Design review of a minibinder against a beta/gamma crystallin domain-containing protein

The target is a beta/gamma crystallin domain-containing protein from Actinomycetes.

Target sequence: MLATVGITAALLVGGSTSANAINRWSCGSQYLNLVSTSTTCWANAGYASVTLYGVYSISSGNNAGYVQGSNGTTYFSKWQAKSIPTQTISGIRIY

Starting binder sequence: ETIEEMIDKSEMPDYMKKMNKKRYKKFKGKTSPKAKMFMYHLYLLKQNPKYRLDFGKDFDKFDDD

The two are predicted to dock like this:
């Protein structure tokens, strides 16, 4: 599962997230998908400080939590796919 | 099974099923970023019928070709 980060935007993601339990992961229906032109996928509980440009949809998989973005905080529950106004995501919380 | 049948078998409430069937008809065969994103979520729903495809009403009007 390559190219999950298109990622010139996501280059900031890699730098911010490596120390936390939450981590970048292969995409799949059971994981958190932050959908953009270069969708990133995330697993495990924790908080990640990120910079993800152009995110317009969330698919949560077996995860509940929130994302923090330029339009505010959007909460998600398990097994939820929802759209958000296209925005830059600066933080990810998986409970 | 058809895509409409898959949507009907999901755990989504009826209004959400109706909206997503309309979206499928609209996006079927299209290659725009919104169409590709929607089709990706149908794929996730196929893998896991628990998913709720809860897109906002304005989703259908935004960036449509």
């Amino acid at each position: 599962m390559l190219a999950t980060v298109g990622i010139t935007a996501a280059l900031l993601v890699g730098g911010s997230t490596s120390a936390n339990a939450i981590n970048r992961w292969s995409c799949g229906s059971q994981y958190l998908n932050l959908v953009s032109t270069s969708t990133t996928c995330w697993a495990n509980a924790g908080y990640a400080s990120v910079t993800l440009y152009g995110v317009y949809s969330i698919s949560s998989g077996n995860n509940a939590g929130y994302v923090q973005g330029s339009n505010g905080t959007t909460y998600f529950s398990k097994w939820q796919a929802k759209s958000i106004p296209t925005q830059t995501i600066s933080g990810i919380r998986i409970y | 099974e058809t895509i409409e049948e898959m949507i009907d078998k999901s755990e989504m409430p009826d209004y959400m099923k109706k909206m997503n069937k309309k979206r499928y008809k609209k996006f079927k065969g299209k290659t725009s970023p919104k169409a590709k994103m929607f089709m990706y979520h149908l794929y996730l729903l196929k893998q896991n019928p628990k998913y709720r495809l809860d897109f906002g009403k304005d989703f259908d009007k935004f960036d449509d070709d």

All structures and binding outcomes here are computed predictions, and none comes from an assay.

1. Four swaps are made together in the starting binder: Q47F in helix 3, and Y51F, L53R and D54Q in the loop that follows. The variant is a far poorer predicted binder and is dropped. In the starting design, binder Gln47 hydrogen bonds to target Ser29, and binder Tyr51 to the backbone of target Ser29 and Gly61. Binder Leu53 grazes target Ala81, whose backbone pairs with binder Asp54. Phenylalanine side chains cannot make such hydrogen bonds, but the variant has no reliable pose and no single swap can be blamed.

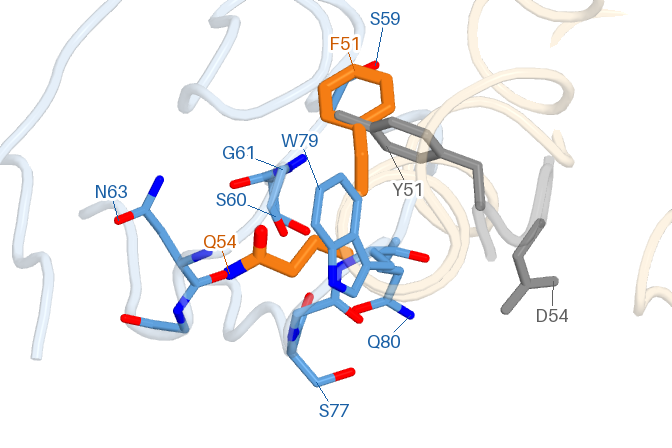
Y51F and D54Q on the earlier pose near target Ser59, Gly61 and Trp79, with old side chains gray, new ones orange and target residues blue. Here and below, any dashes link polar atoms that lie close in one sampled model; the text goes by what most predictions agree on, which may be fewer bonds.

2. P33W, in helix 3, is predicted to be tolerated, ranking about level with the starting design, which stays the running best. Binder Pro33 only brushes target Tyr56, whereas tryptophan rests against it. The added aromatic contact brings no evident benefit.

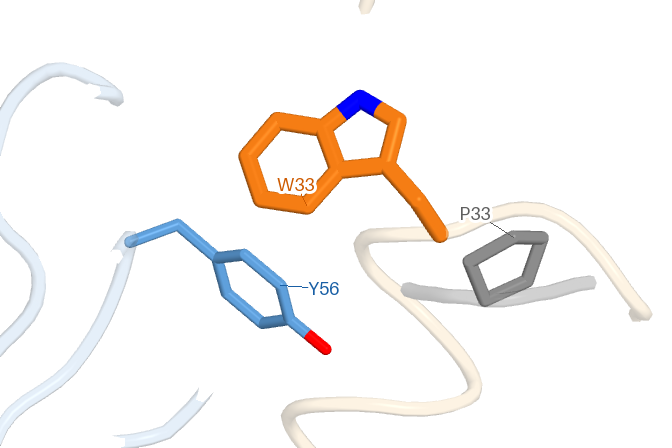
P33W beside target Tyr56.

3. With D54P in the loop, predicted affinity decreases, and the swap is not kept. Binder Asp54 makes a backbone hydrogen bond with Ala81, on a target strand. Proline lacks an amide hydrogen and restricts the backbone, so it may disturb that pairing, though the variant cannot be placed with confidence.

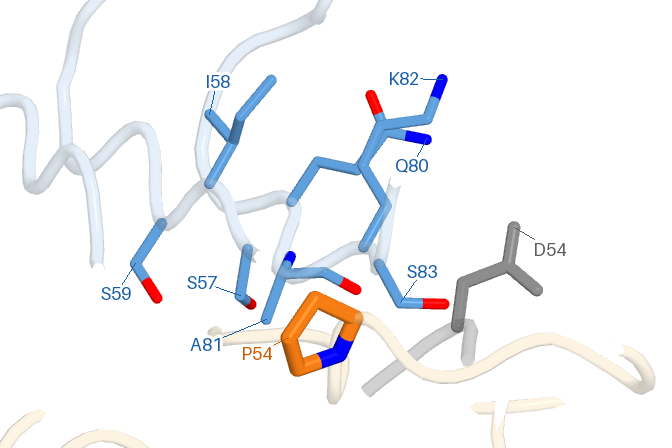
D54P overlaid on the earlier pose, near target Gln80, Ala81 and Lys82.

4. H41N, in helix 3, ranks higher and becomes the running best. Binder His41 hydrogen bonds to target Ser57 and Ser59 and lies against Ala81. Asparagine keeps only the bond to Ser59, and binder Arg52 also loses its bond to target Ser77. These losses do not explain the gain, although a smaller polar side chain may fit more easily against this strand.

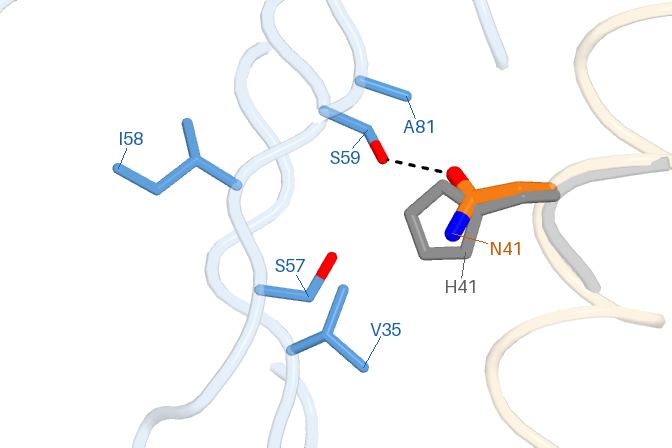
H41N with target Ser57, Ser59 and Ala81.

5. L44E, also in helix 3, is predicted to diminish binding greatly, so leucine stays. Binder Leu44 sits against target Ser29, and the glutamate variant has no dependable pose. A likely cost is placing a charge where a nonpolar side chain covers the target and limits access to water.

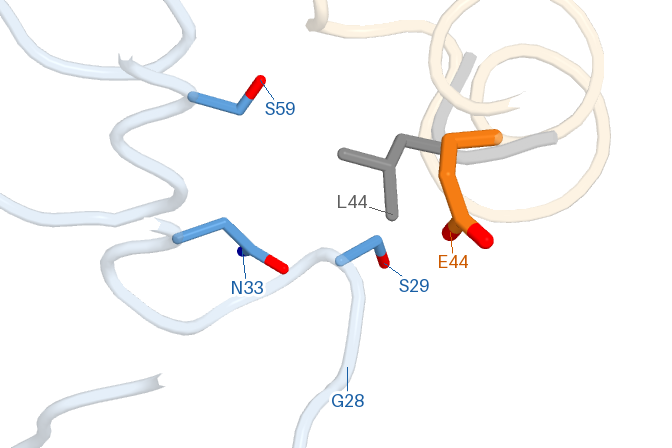
L44E superimposed on the earlier pose, near target Gly28, Ser29 and Asn33.

6. D54H leaves predicted affinity about the same and is not carried forward. Histidine gives up binder Asp54's backbone bond to target Ala81 and hardly reaches that residue. Neighboring binder Phe55 gains backbone bonds to target Ala81 and Ser83 while losing its packing against Ser83. The loop seems to compensate by pairing with the strand differently.

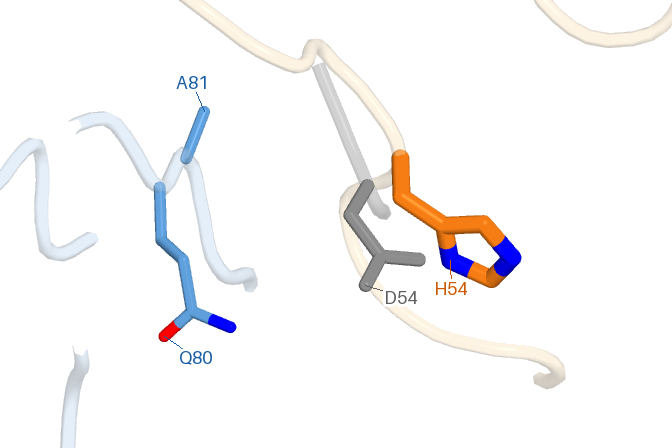
D54H next to target Gln80 and Ala81.

7. The loop swap R52P gives a better predicted binder and joins H41N in the running best. Binder Arg52 hydrogen bonds to the backbone of target Lys78, Trp79 and Ala81, whereas proline simply leans on Trp79. The pose shifts: binder Pro33 and Lys36 settle against target Tyr56, and binder Met37 moves from there to target Ala81. Binder Gln47 and Asn48 stop packing against target Ser29 and Trp79, respectively. The gain may come from proline's ring meeting an aromatic surface, a stiffer loop or the new seating.

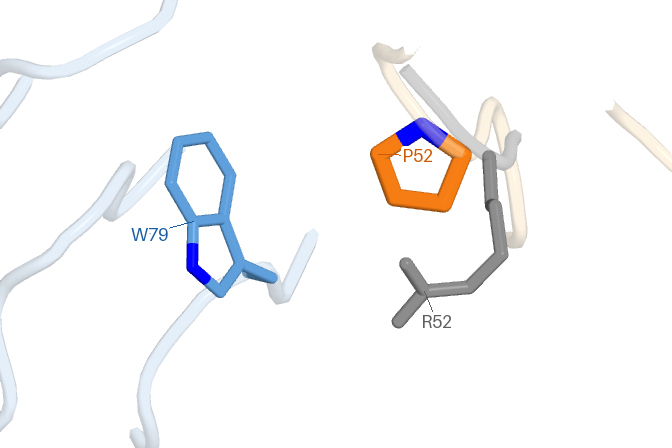
R52P beside target Trp79, with the old binder laid onto the new pose.

8. F55Y, further along the loop, ranks lower, and the running best is unchanged. Either ring lies against target Ala81, but with tyrosine, binder Asn48 no longer rests on target Ser29. The added hydroxyl may nudge the loop out of place, though the local contacts show no clear cause.

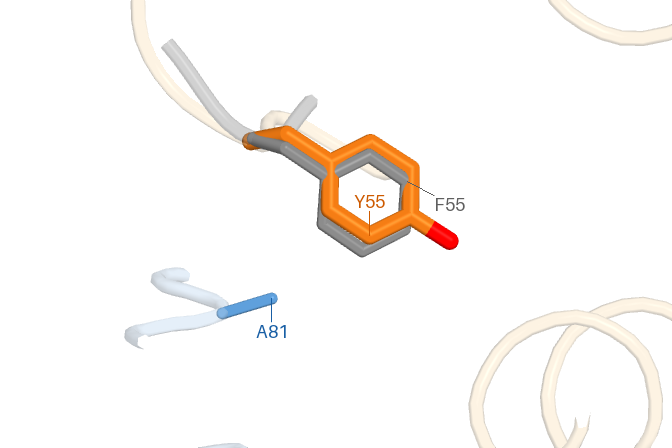
F55Y beside target Ala81.

9. G56D, in the same loop, is predicted to be neutral and is set aside. Binder Gly56 has no lasting contact with the target, and aspartate only skims target Ala81. In this setting the new charge appears to find no partner.

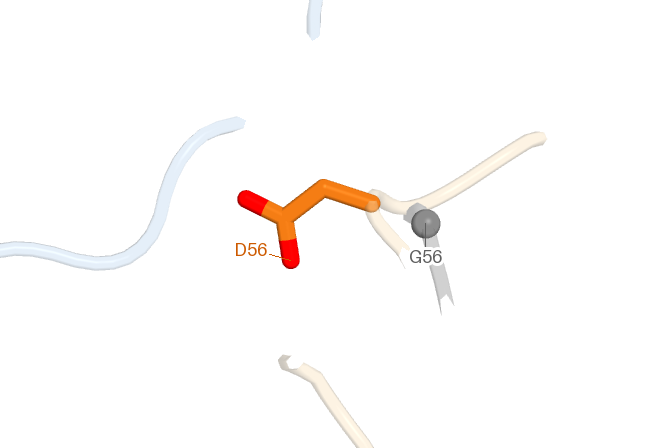
G56D, with no target residue close enough to be drawn.

10. F55I is predicted to diminish binding, so phenylalanine is retained. Binder Phe55 packs against target Ala81, which isoleucine scarcely reaches, and binder Asn48 again loses its packing against target Ser29. Taken with F55Y, this suggests that the position prefers a flat, wholly nonpolar ring.

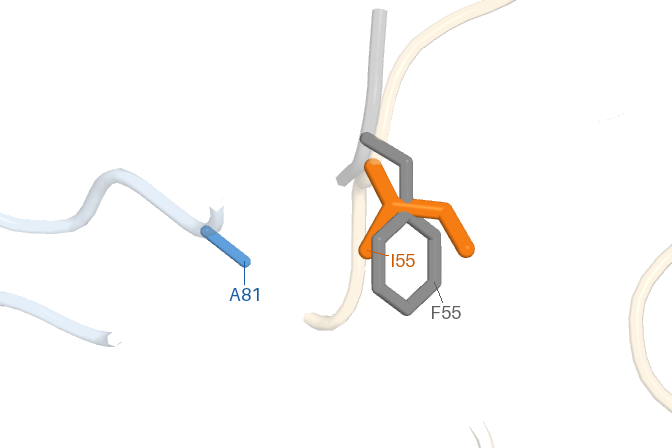
F55I beside target Ala81.

11. This trial combines Y24Q in helix 2, K28L in the following loop, and N41D and Y43P in helix 3. Predicted affinity decreases sharply, and none is kept. Binder Tyr24 and Lys28 have no persistent target contact, binder Asn41 bonds to target Ser59, and binder Tyr43 lies against target Val5 and Ile7. Proline could break the helix and aspartate could bury a charge, but without a trustworthy pose or separate trials the cause stays open.

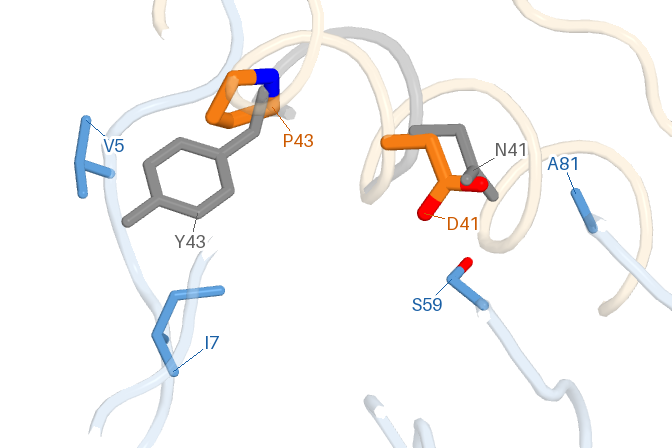
N41D and Y43P on the earlier pose, with target Val5, Ile7, Ser59 and Ala81.

12. This trial combines Y51K, L53Y, D54E and G56D, all in the loop after helix 3. Predicted affinity increases sharply, and all four enter the running best. Binder Tyr51 touches target Ser29 and Trp79, and lysine keeps only the Trp79 contact. Where binder Leu53 has no steady partner, tyrosine hydrogen bonds to the backbone of target Ser29 and Gly61 and nestles among Ser59, Ser60, Gly61, Trp79, Gln80 and Ala81, much as binder Tyr51 does in the starting design. Binder Glu54 pairs with the backbone of target Trp79 and Ala81, where aspartate only grazes Ala81, and binder Asp56 gains a salt bridge to target Lys82. Binder Gln47 gains a hydrogen bond to target Ser29 as binder Asn48 loses its own, and binder Pro52 leaves target Trp79. The new tyrosine is a plausible main contributor, but no variant isolates it, and G56D alone makes little difference.

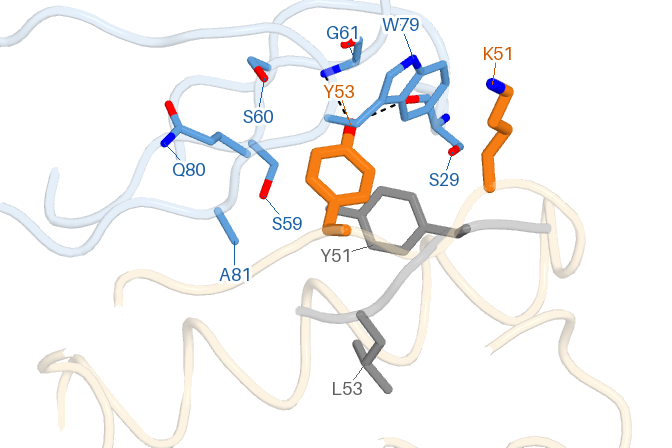
L53Y and Y51K among target Ser29, Ser59, Gly61, Trp79 and Gln80.

13. Y40D, in helix 3, ranks far lower than the running best and is discarded. Binder Tyr40 hydrogen bonds to target Asn33 and covers Asn33, Val35 and Thr39. Aspartate makes only glancing contact with target Val35 and Tyr56, and binder Asn48 comes off target Ser29. A short, charged side chain apparently cannot supply the ring's reach or its nonpolar surface.

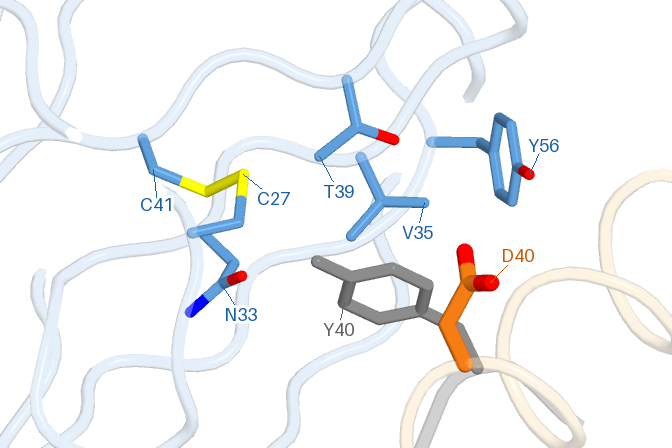
Y40D with target Asn33, Val35, Thr39 and Tyr56.

14. L44H is predicted to be severely damaging, and leucine again stays. Binder Leu44 now lies against target Gly28 and Ser29, while the histidine variant yields no convincing pose. Since glutamate fares similarly, the trouble probably goes beyond negative charge: this spot seems to favor an aliphatic side chain over a polar one.

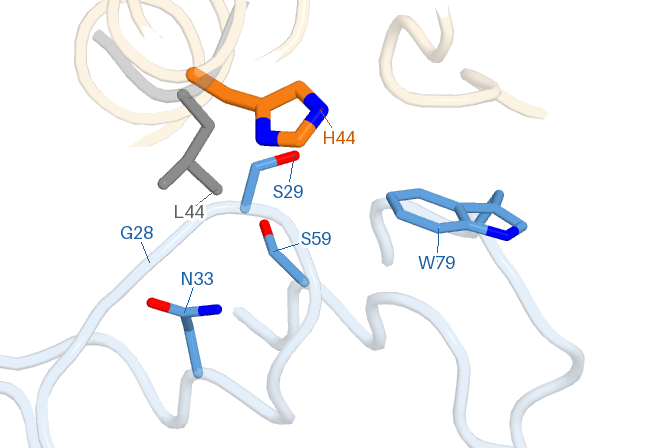
L44H overlaid on the earlier pose, near target Gly28, Ser29 and Trp79.

15. M37R, in helix 3, makes a much poorer predicted binder and is not adopted. Binder Met37 fits against target Ser57, Ala81, Lys82 and Ser83. Arginine hydrogen bonds to target Ser83 and the Tyr56 backbone, and binder Tyr53 and Asp56 gain contacts too. However, binder Pro33 and Lys36 leave target Tyr56, and binder Asn41 loses its bond to target Ser59. The long, charged side chain may unseat the helix at a cost the new bonds cannot repay.

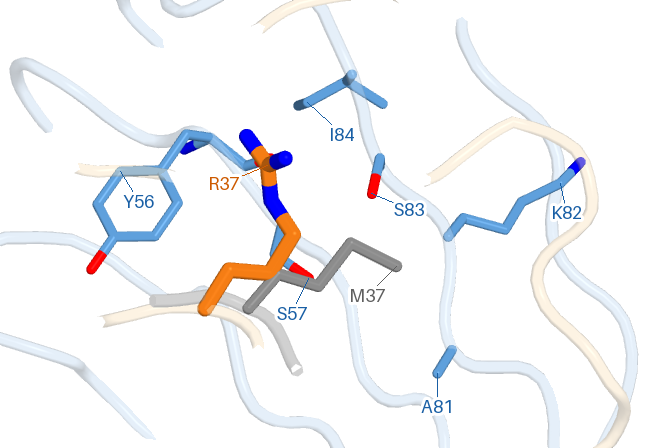
M37R among target Tyr56, Ser57, Ala81 and Ser83.

16. N41K in helix 3 is combined with N48F, E54R and F55T in the loop. The variant ranks far lower, leaving the running best in place. Before the swaps, binder Asn41 bonds to target Ser59, binder Asn48 touches target Ser29, and binder Glu54 and Phe55 lie along target Ala81. No reliable pose shows what replaces these contacts. Crowding by lysine and loss of the Phe55 ring are plausible causes, but the effects cannot be separated.

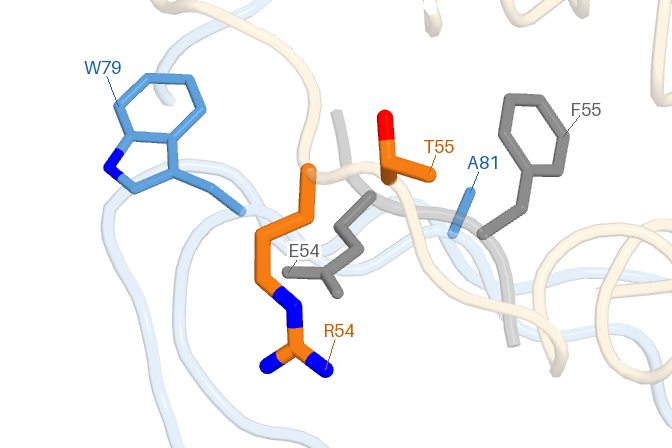
E54R and F55T on the earlier pose, beside target Trp79 and Ala81.

The overall best is the design from trial 12, carrying H41N, Y51K, R52P, L53Y, D54E and G56D. It is a far better predicted binder than the start, with a confidently modelled interface.

Final binder sequence: ETIEEMIDKSEMPDYMKKMNKKRYKKFKGKTSPKAKMFMYNLYLLKQNPKKPYEFDKDFDKFDDD

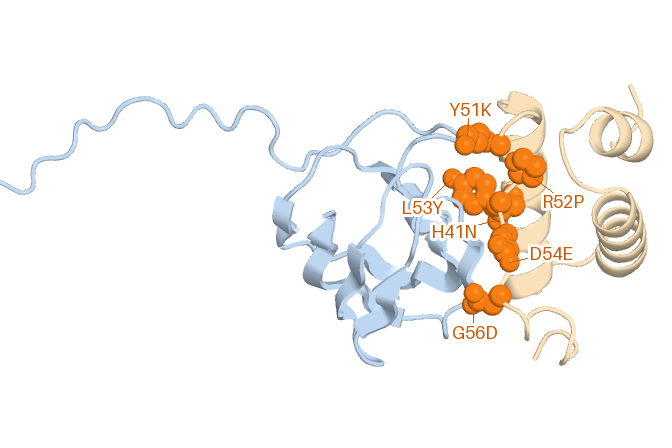
The whole final complex, with the target pale blue, the binder pale orange and side chains that differ from the start as orange spheres.

The predictions favor a binder that meets this target with helix 3 and the loop after it. On the helix, they favor flexible, nonpolar Met37 against target Ser57 and Ala81 to Ser83, and an aromatic Tyr40 that covers target Val35 and bonds to Asn33. Small, neutral binder Asn41 suits target Ser59, and aliphatic binder Leu44 suits target Gly28 and Ser29.

In the binder's loop, they favor Pro52 and the plain ring of Phe55. They also favor, as a set, Lys51 against target Trp79, Tyr53 reaching the backbone of target Ser29 and Gly61, Glu54 pairing through its backbone with target Trp79 and Ala81, and acidic Asp56 beside target Lys82.

The predictions disfavor arginine at binder position 37, aspartate at 40, glutamate or histidine at 44, proline at 54, and tyrosine or isoleucine at 55. Extra contacts alone are a poor guide: the modelled target seems to reward side chains that keep the helix seated and the loop lying along its strand.